A histidine sits on a helix beside two arginines in the target, an HTH cro/C1-type domain-containing protein from Eubacteriales. The binder is a nanobody, numbered sequentially along its chain. All structures and binding effects described here are computed predictions, not measurements.

Target sequence: MVQRYHKIQMQRLYEAHPELQYLPAAVHRIARKREMPITSIIAASGLSSSGFYAAMRNCEDFRRLPNLGTFFSLSDALGVSPEKLLSEMRVLAAEDSGQNKAIN

Starting binder: QVQLQESGGGLVQPGGSLRLSCAASGSIFDIYMMGWYRQAPGKQRELVAAIMDYGFTDYADSVKGRFTISRDNAKNTVYLQMNSLKPEDTAVYYCTAKNFATPRRYWGQGTQVTVSS

Predicted complex (target, then binder):
Amino acid sequence: MVQRYHKIQMQRLYEAHPELQYLPAAVHRIARKREMPITSIIAASGLSSSGFYAAMRNCEDFRRLPNLGTFFSLSDALGVSPEKLLSEMRVLAAEDSGQNKAIN
Amino acid sequence: QVQLQESGGGLVQPGGSLRLSCAASGSIFDIYMMGWYRQAPGKQRELVAAIMDYGFTDYADSVKGRFTISRDNAKNTVYLQMNSLKPEDTAVYYCTAKNFATPRRYWGQGTQVTVSS
Repeated sequence: MVQRYHKIQMQRLYEAHPELQYLPAAVHRIARKREMPITSIIAASGLSSSGFYAAMRNCEDFRRLPNLGTFFSLSDALGVSPEKLLSEMRVLAAEDSGQNKAIN
Repeated sequence: QVQLQESGGGLVQPGGSLRLSCAASGSIFDIYMMGWYRQAPGKQRELVAAIMDYGFTDYADSVKGRFTISRDNAKNTVYLQMNSLKPEDTAVYYCTAKNFATPRRYWGQGTQVTVSS
């Protein structure tokens, strides 16, 4: 089935680029650091609450990537560059990988 | 670190109701999602309901209209009101949470729900 092939391709993509799944955590953590309510970020990005939820769950469940327009809209809403948003995703991926090993 | 403690499971007749509770403790300020998964024998663990820190809720199709998830932020507790229970709802129900500071999913120990005559 086409859906099985797409799922396998998405799984391989997220395995090769684990930072992709951390978009939701990165958005939340940047918003918290900037003392911005997540509801303000959702509104400023032009997404509905359901659209934001779907985009975030798709990343975390390895279902679909957000399109580039959505990525830029989130960085704009957060008041950070796309590079900063991506950098945060990479930091979170590295921190999560370290926590899967014994720390402290 | 987040600890999750479920309660409210048990045996109920078809058509009955139960209310599950899950209290979160530890590093709770970074939690952005809480919810319930269930696992029946021989089946994969599946989402039942989720609630986001911004209020959005999601439900499995099989429980829409019968189950309601809610959150009491003062108590750091999420609830699952289960109405019109069916035998196919029989499963171990697990509370879950996601944390953005350490982006891992946390699980409770599970509570058995059995719907049988």

At the start, the binder's CDR1 pairs Asp30 with target Arg32, while Tyr32 lies against that histidine, target His28, and hydrogen-bonds to target Glu60. CDR2 gathers around target Tyr53, and CDR3 lays Phe100 along the His28 helix. Each variant makes substitutions in the baseline, the best binder so far, which changes only when a variant beats it.

Problem. Would Y32N in CDR1, with F100Y in CDR3, likely compromise the binder's hold?

Solution. Unlikely; the predicted hold tightens, and both substitutions enter the baseline. Asn32 only grazes target His28 and gives up the hydrogen bond to target Glu60. Tyr100 supplies that bond instead, lying against target Pro24, His28 and Glu60, while binder Ala101 takes up contact with target His28 and Arg29. The handover may explain the gain, though neither substitution can be credited alone.

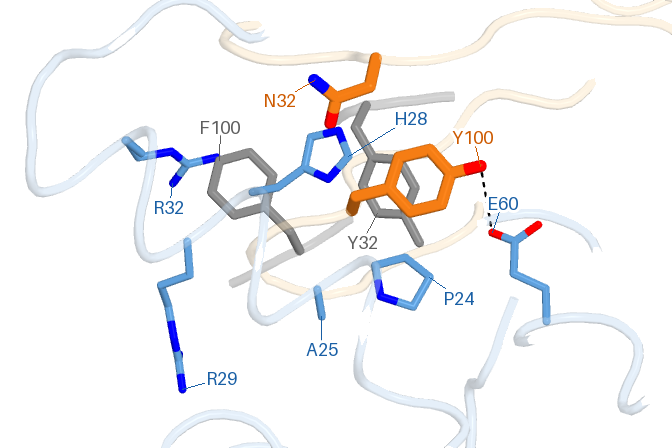
F100Y and Y32N near target Pro24, His28 and Glu60, with old side chains gray, new ones orange and target residues blue. Dashes in these pictures mark polar contacts in a single prediction; the description keeps to bonds found in a majority of the models.

Problem. Does the variant with D30Q and N32S, both in CDR1, bind more tightly or more loosely?

Solution. More loosely, by prediction. Gln30 offers target Arg32 a neutral hydrogen bond in place of a salt bridge, and Ser32 makes no lasting contact. The binder shifts, and its Tyr100 loses the bond to target Glu60. Either substitution could be responsible.

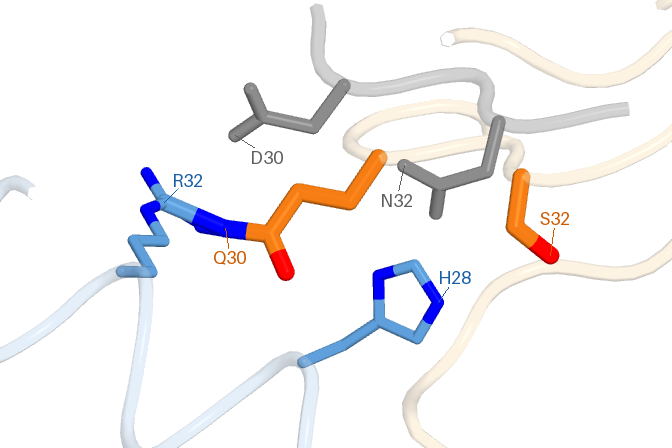
D30Q and N32S beside target His28 and Arg32.

Problem. How does F56Y in CDR2 affect the bound state?

Solution. The modelled bound state is essentially unaltered, so Phe56 stays. Both rings rest on target Ser49, Ser50 and Tyr53, and the added hydroxyl finds no hydrogen-bond partner.

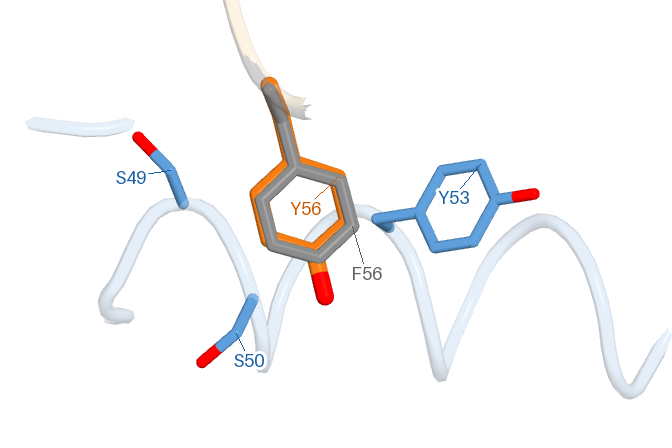
F56Y beside target Ser49, Ser50 and Tyr53.

Problem. Say whether F56W with A101E raises binding.

Solution. It doesn't; predicted binding falls steeply, and no reliable pose emerges. Tryptophan enlarges the ring that lay on target Tyr53, and glutamate replaces a small CDR3 side chain against target His28 and Arg29. Crowding at either spot could outweigh any attraction to the arginine.

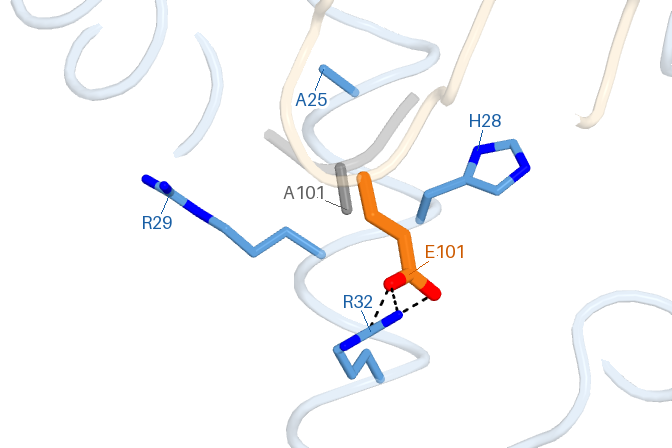
A101E beside target Ala25, His28, Arg29 and Arg32.

Problem. Is N32F likely to weaken the hold?

Solution. Yes, the predicted hold is much weaker. Phe32 rests on target His28, which asparagine only brushed, but the binder moves and its Tyr100 leaves target Pro24 and Glu60. The new ring seems to gain its contact at the expense of a more valuable one.

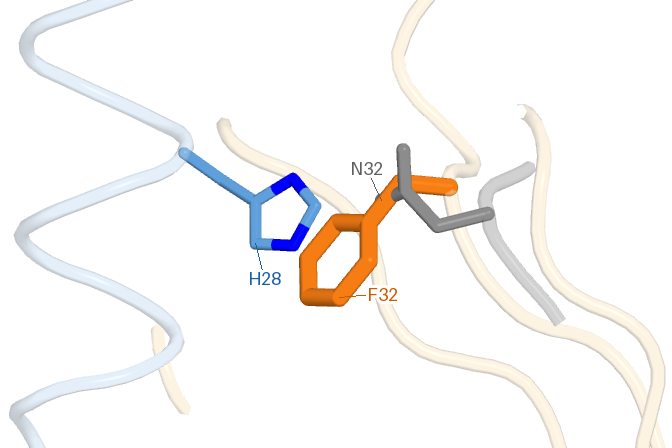
N32F beside target His28.

Problem. Does the D58K variant, changed in CDR2, bind more tightly or more loosely than the baseline?

Solution. Far more loosely, in the prediction, with no dependable placement. Asp58 hydrogen-bonds to target Tyr53. Lysine cannot accept that bond and brings positive charge near target Arg57 and Arg63, where repulsion is plausible.

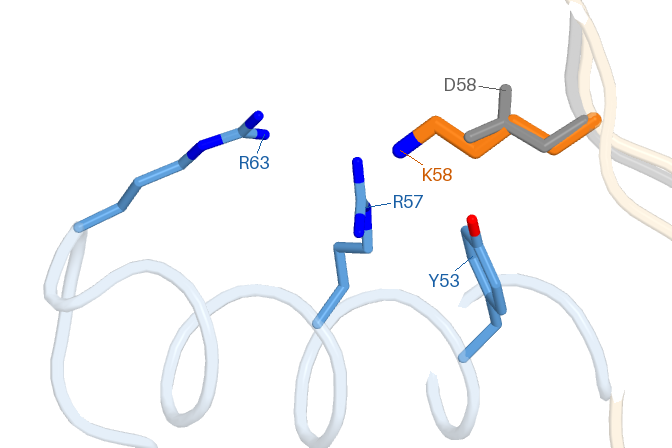
D58K laid onto the earlier design's pose, with target Tyr53, Arg57 and Arg63.

Problem. How would you characterise the impact of Y100F on the bound state?

Solution. The computed bound state is severely destabilised, and its geometry becomes uncertain. Only the hydroxyl is removed, which points to its bond with target Glu60. The starting binder manages with Phe100, perhaps because its Tyr32 supplies that bond.

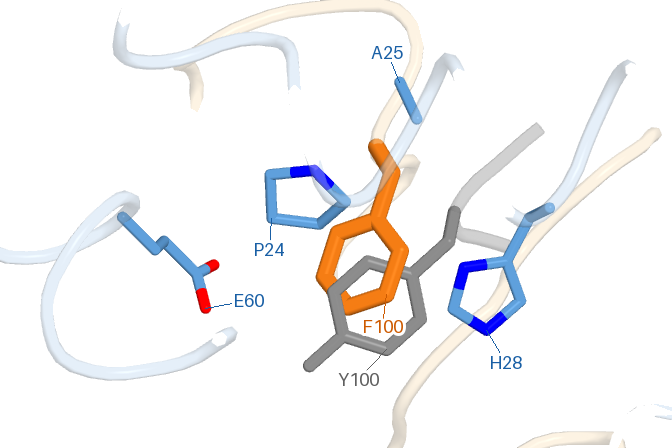
Y100F beside target Pro24, Ala25, His28 and Glu60.

Problem. Say whether K98F in CDR3 raises binding.

Solution. It does, by prediction, and Phe98 joins the baseline. Lysine's salt bridge to target Glu60 disappears, and the ring scarcely reaches that residue. Binder Arg104 also loses its bond to target Gln99, but the backbone of binder Ala101 and Thr102 now hydrogen-bonds to target Arg29. The benefit may therefore come from how the loop settles.

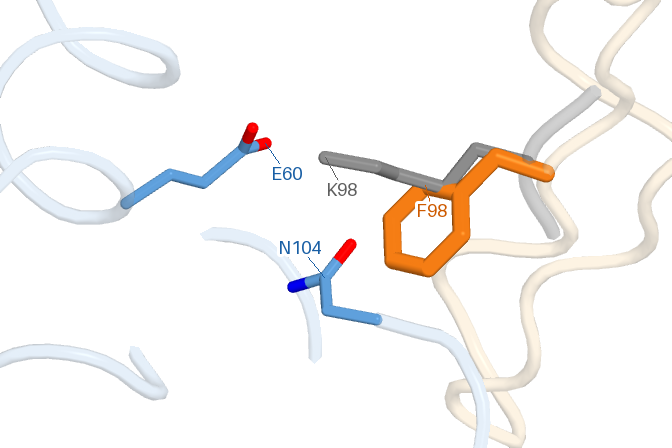
K98F beside target Glu60 and Asn104.

Problem. Would D30N with P103G likely compromise the hold?

Solution. Yes, the predicted hold weakens greatly, leaving no credible pose. Asparagine removes the charge that paired with target Arg32. Glycine removes the proline resting on target Ala25 and probably makes CDR3 more flexible. Their effects cannot be separated.

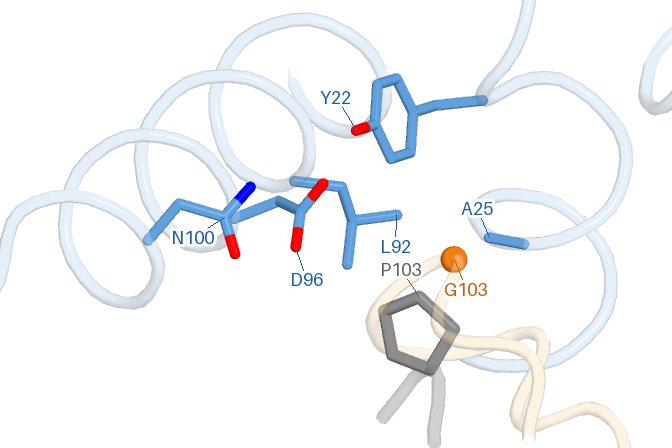
P103G with target Tyr22, Ala25 and Leu92.

Problem. With N32R and F56L, is binding tighter or looser?

Solution. Much looser, as modelled, and the binder finds no settled position. Arginine puts a long positive side chain by target His28, on an already arginine-rich helix. Leucine replaces the flat ring against target Tyr53 with a branched chain. Either could be a poor fit.

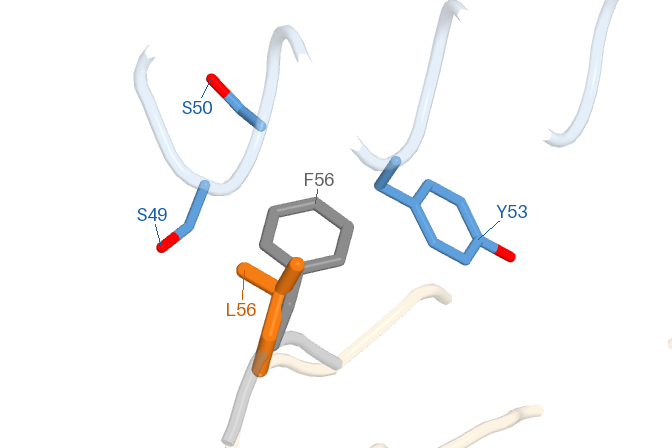
F56L laid onto the earlier design's pose, with target Ser49, Ser50 and Tyr53.

Problem. What does A101V do to the bound state?

Solution. It is predicted to destabilise it sharply. Valine keeps alanine's contacts with target His28 and Arg29, including the backbone hydrogen bond, and binder Pro103 even gains target Tyr22. The contacts do not explain the loss, although a branched side chain might strain the loop.

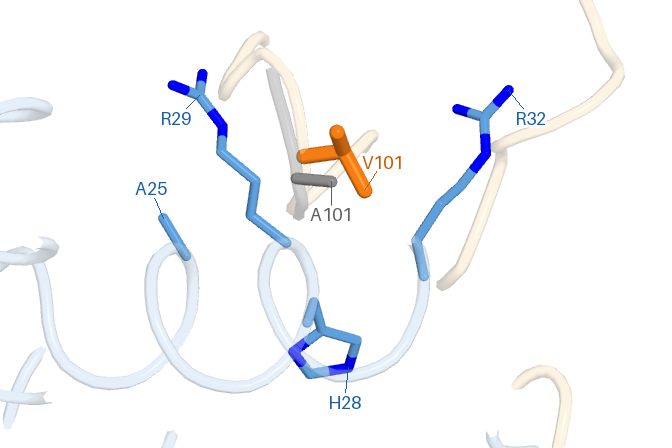
A101V beside target Ala25, His28, Arg29 and Arg32.

Problem. Say whether F56L with Y100S raises binding.

Solution. It doesn't; computed binding drops heavily, with no trustworthy pose. Two aromatic contacts go together, one on target Tyr53 and one on target Pro24 and His28. Serine keeps a hydroxyl but is probably too short to carry it to target Glu60.

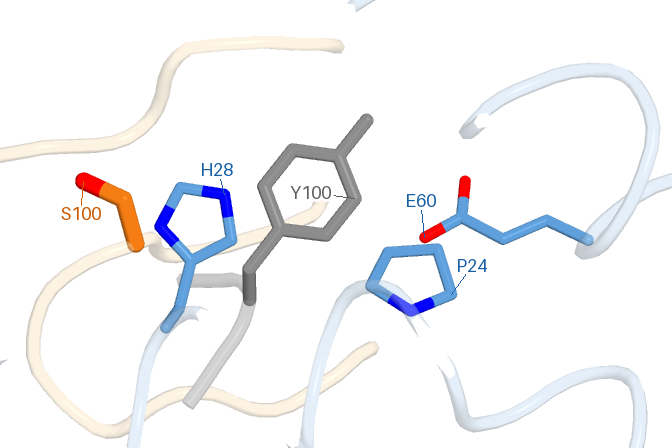
Y100S beside target Pro24, His28 and Glu60.

Problem. Are Y54G and F56Y, both in CDR2, likely to loosen the hold?

Solution. Unlikely; the hold is predicted to tighten, and both are carried forward. Tyr54 lay against target Ile38, Ile42, Ser49 and Phe52, whereas Gly54 hydrogen-bonds through its backbone to target Tyr53. The binder shifts, and Tyr56 covers target Ser50, Tyr53, Ala54 and Arg57. Binder Asp58 exchanges target Tyr53 for salt bridges with target Arg57 and Arg63, and framework Tyr37 gains a hydrogen bond to target Asp61. F56Y alone was neutral on an earlier baseline, so removing the large ring at 54 may permit the new fit, though Y54G is never tested alone.

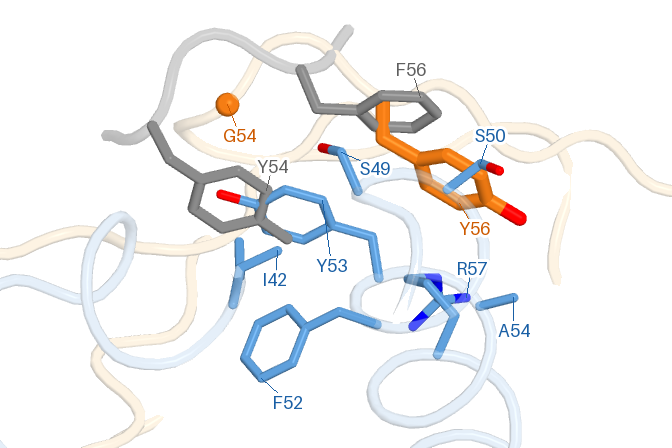
F56Y and Y54G with target Ile42, Ser49, Ser50, Phe52, Tyr53, Ala54 and Arg57.

Problem. Does the variant with D58S and Y100V bind more tightly or more loosely?

Solution. Far more loosely, the prediction says, without a convincing pose. Serine gives up the salt bridges to target Arg57 and Arg63. Valine has neither the ring that met target His28 nor a hydroxyl for target Glu60. Both losses may contribute.

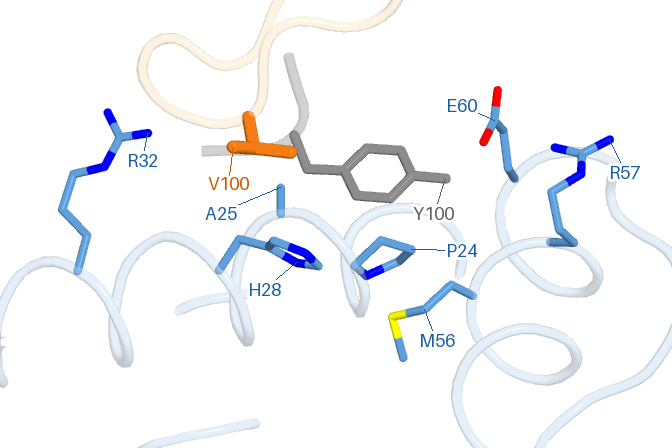
Y100V laid onto the earlier design's pose, with target Pro24, His28 and Glu60.

Problem. What is the impact of D30S with D58S on the bound state?

Solution. The modelled bound state is greatly destabilised and cannot be placed reliably. The binder loses the carboxylates that met target Arg32, Arg57 and Arg63. Ser58 would remove a like-charge approach to target Asp61, but that relief appears insufficient.

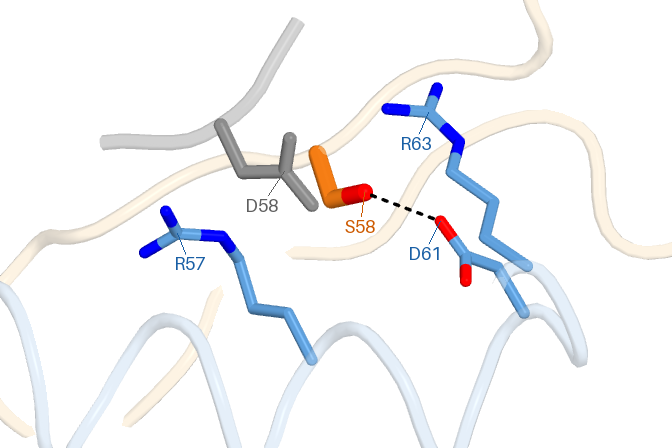
D58S beside target Arg57, Asp61 and Arg63.

Problem. Say whether Y100M raises binding.

Solution. It doesn't; predicted binding is far lower, and the pose is unresolved. Methionine is long and hydrophobic, but offers no flat face for target Pro24 and His28 and no hydroxyl for target Glu60. Bulk alone seems inadequate here.

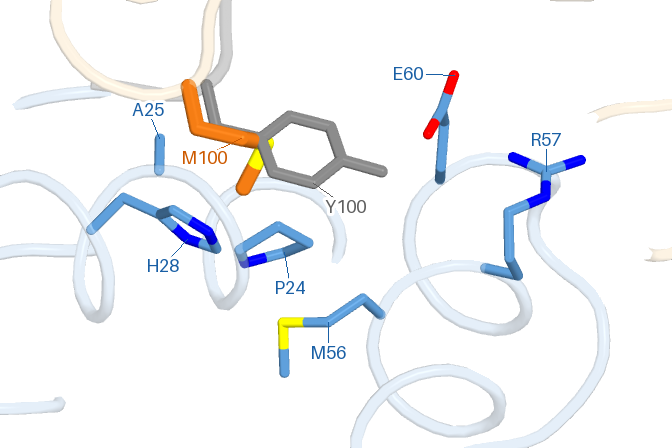
Y100M laid onto the earlier design's pose, with target Pro24, His28 and Glu60.

Problem. Would D58E, with R105W in CDR3, likely compromise the hold?

Solution. Yes, badly, according to the prediction, which gives no firm pose. Glutamate keeps the charge facing target Arg57 and Arg63 but lengthens its reach. Arg105 touches target Ile103 and forms a salt bridge with target Glu60, which tryptophan cannot do. The pair leaves open whether Glu58 alone is tolerated.

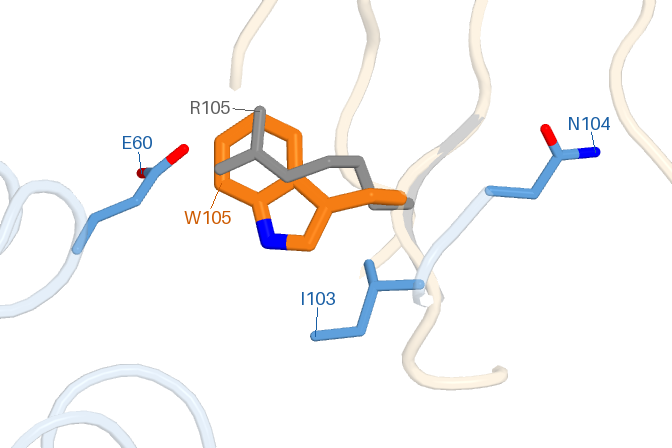
R105W laid onto the earlier design's pose, with target Glu60, Ile103 and Asn104.

Problem. Do A50P and R105H make binding tighter or looser?

Solution. Much looser, as computed, with the binder's position in doubt. Ala50 in CDR2 rests on target Arg57, and proline could distort the backbone there. Histidine is shorter than arginine and mostly neutral, so it is unlikely to keep the salt bridge to target Glu60.

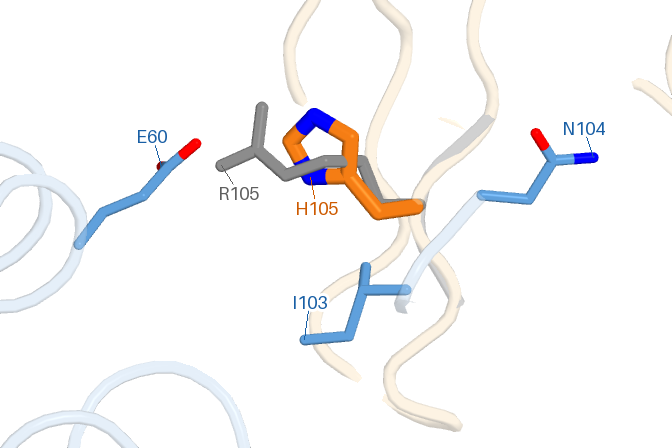
R105H laid onto the earlier design's pose, with target Glu60, Ile103 and Asn104.

Problem. How would you characterise the effect of M33T in CDR1 together with Y100N?

Solution. The predicted bound state is strongly destabilised. Met33 only skims target Arg57 and Glu60, while Thr33 hydrogen-bonds to the latter, as does binder Asn32. Asn100 bonds to target His28 but leaves target Pro24 and Glu60. The binder shifts, and its Asp53 and Gly54 lose their bonds to target Tyr53. The new polar contacts apparently cannot replace the old arrangement.

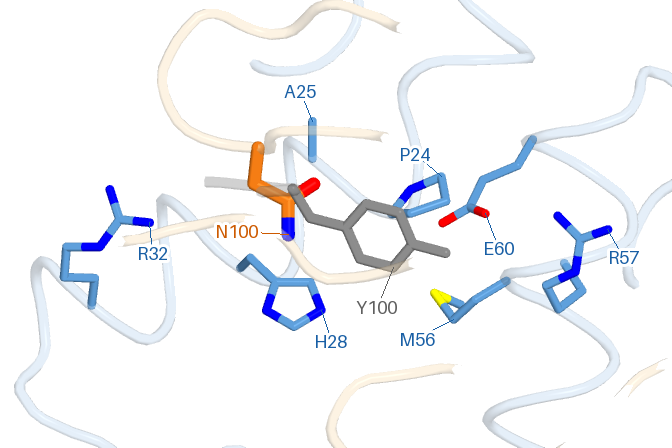
Y100N beside target Pro24, Ala25, His28 and Glu60.

The best design overall carries Y32N, Y54G, F56Y, K98F and F100Y. It is predicted to bind far better than the starting binder, with a confidently modelled interface.

Final binder: QVQLQESGGGLVQPGGSLRLSCAASGSIFDINMMGWYRQAPGKQRELVAAIMDGGYTDYADSVKGRFTISRDNAKNTVYLQMNSLKPEDTAVYYCTAFNYATPRRYWGQGTQVTVSS

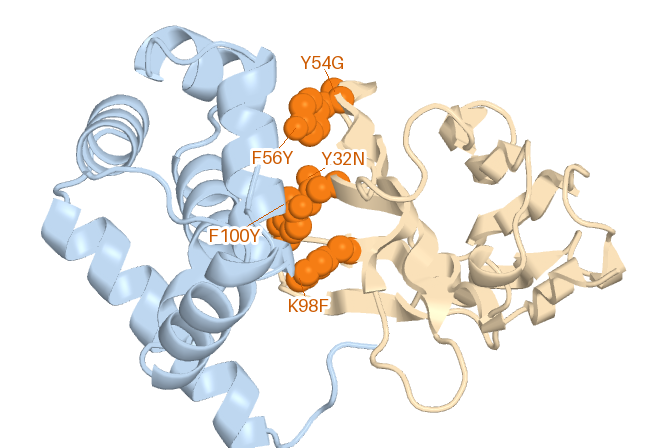
The whole final complex, with the target pale blue, the binder pale orange and the side chains that differ from the start as orange spheres.

Against this target, the predictions most clearly favor tyrosine at binder position 100, with its ring on target Pro24 and His28 and its hydroxyl bonded to target Glu60. Every replacement tried fares far worse. Nearby they favor Asn32 over phenylalanine, Phe98 over lysine and a small Ala101, with the CDR3 backbone bonding to target Arg29.

Around target Tyr53, they favor Gly54 together with an aromatic Tyr56. Charge pairs appear to hold the rest: binder Asp30 with target Arg32, binder Asp58 with target Arg57 and Arg63, and binder Arg105 with target Glu60. Apart from the charge reversal at 58, the evidence for these pairs comes from double substitutions and is less certain.

The predictions argue against positive charge at 58, added bulk at 101, and new contacts that pull binder Tyr100 away from target Glu60.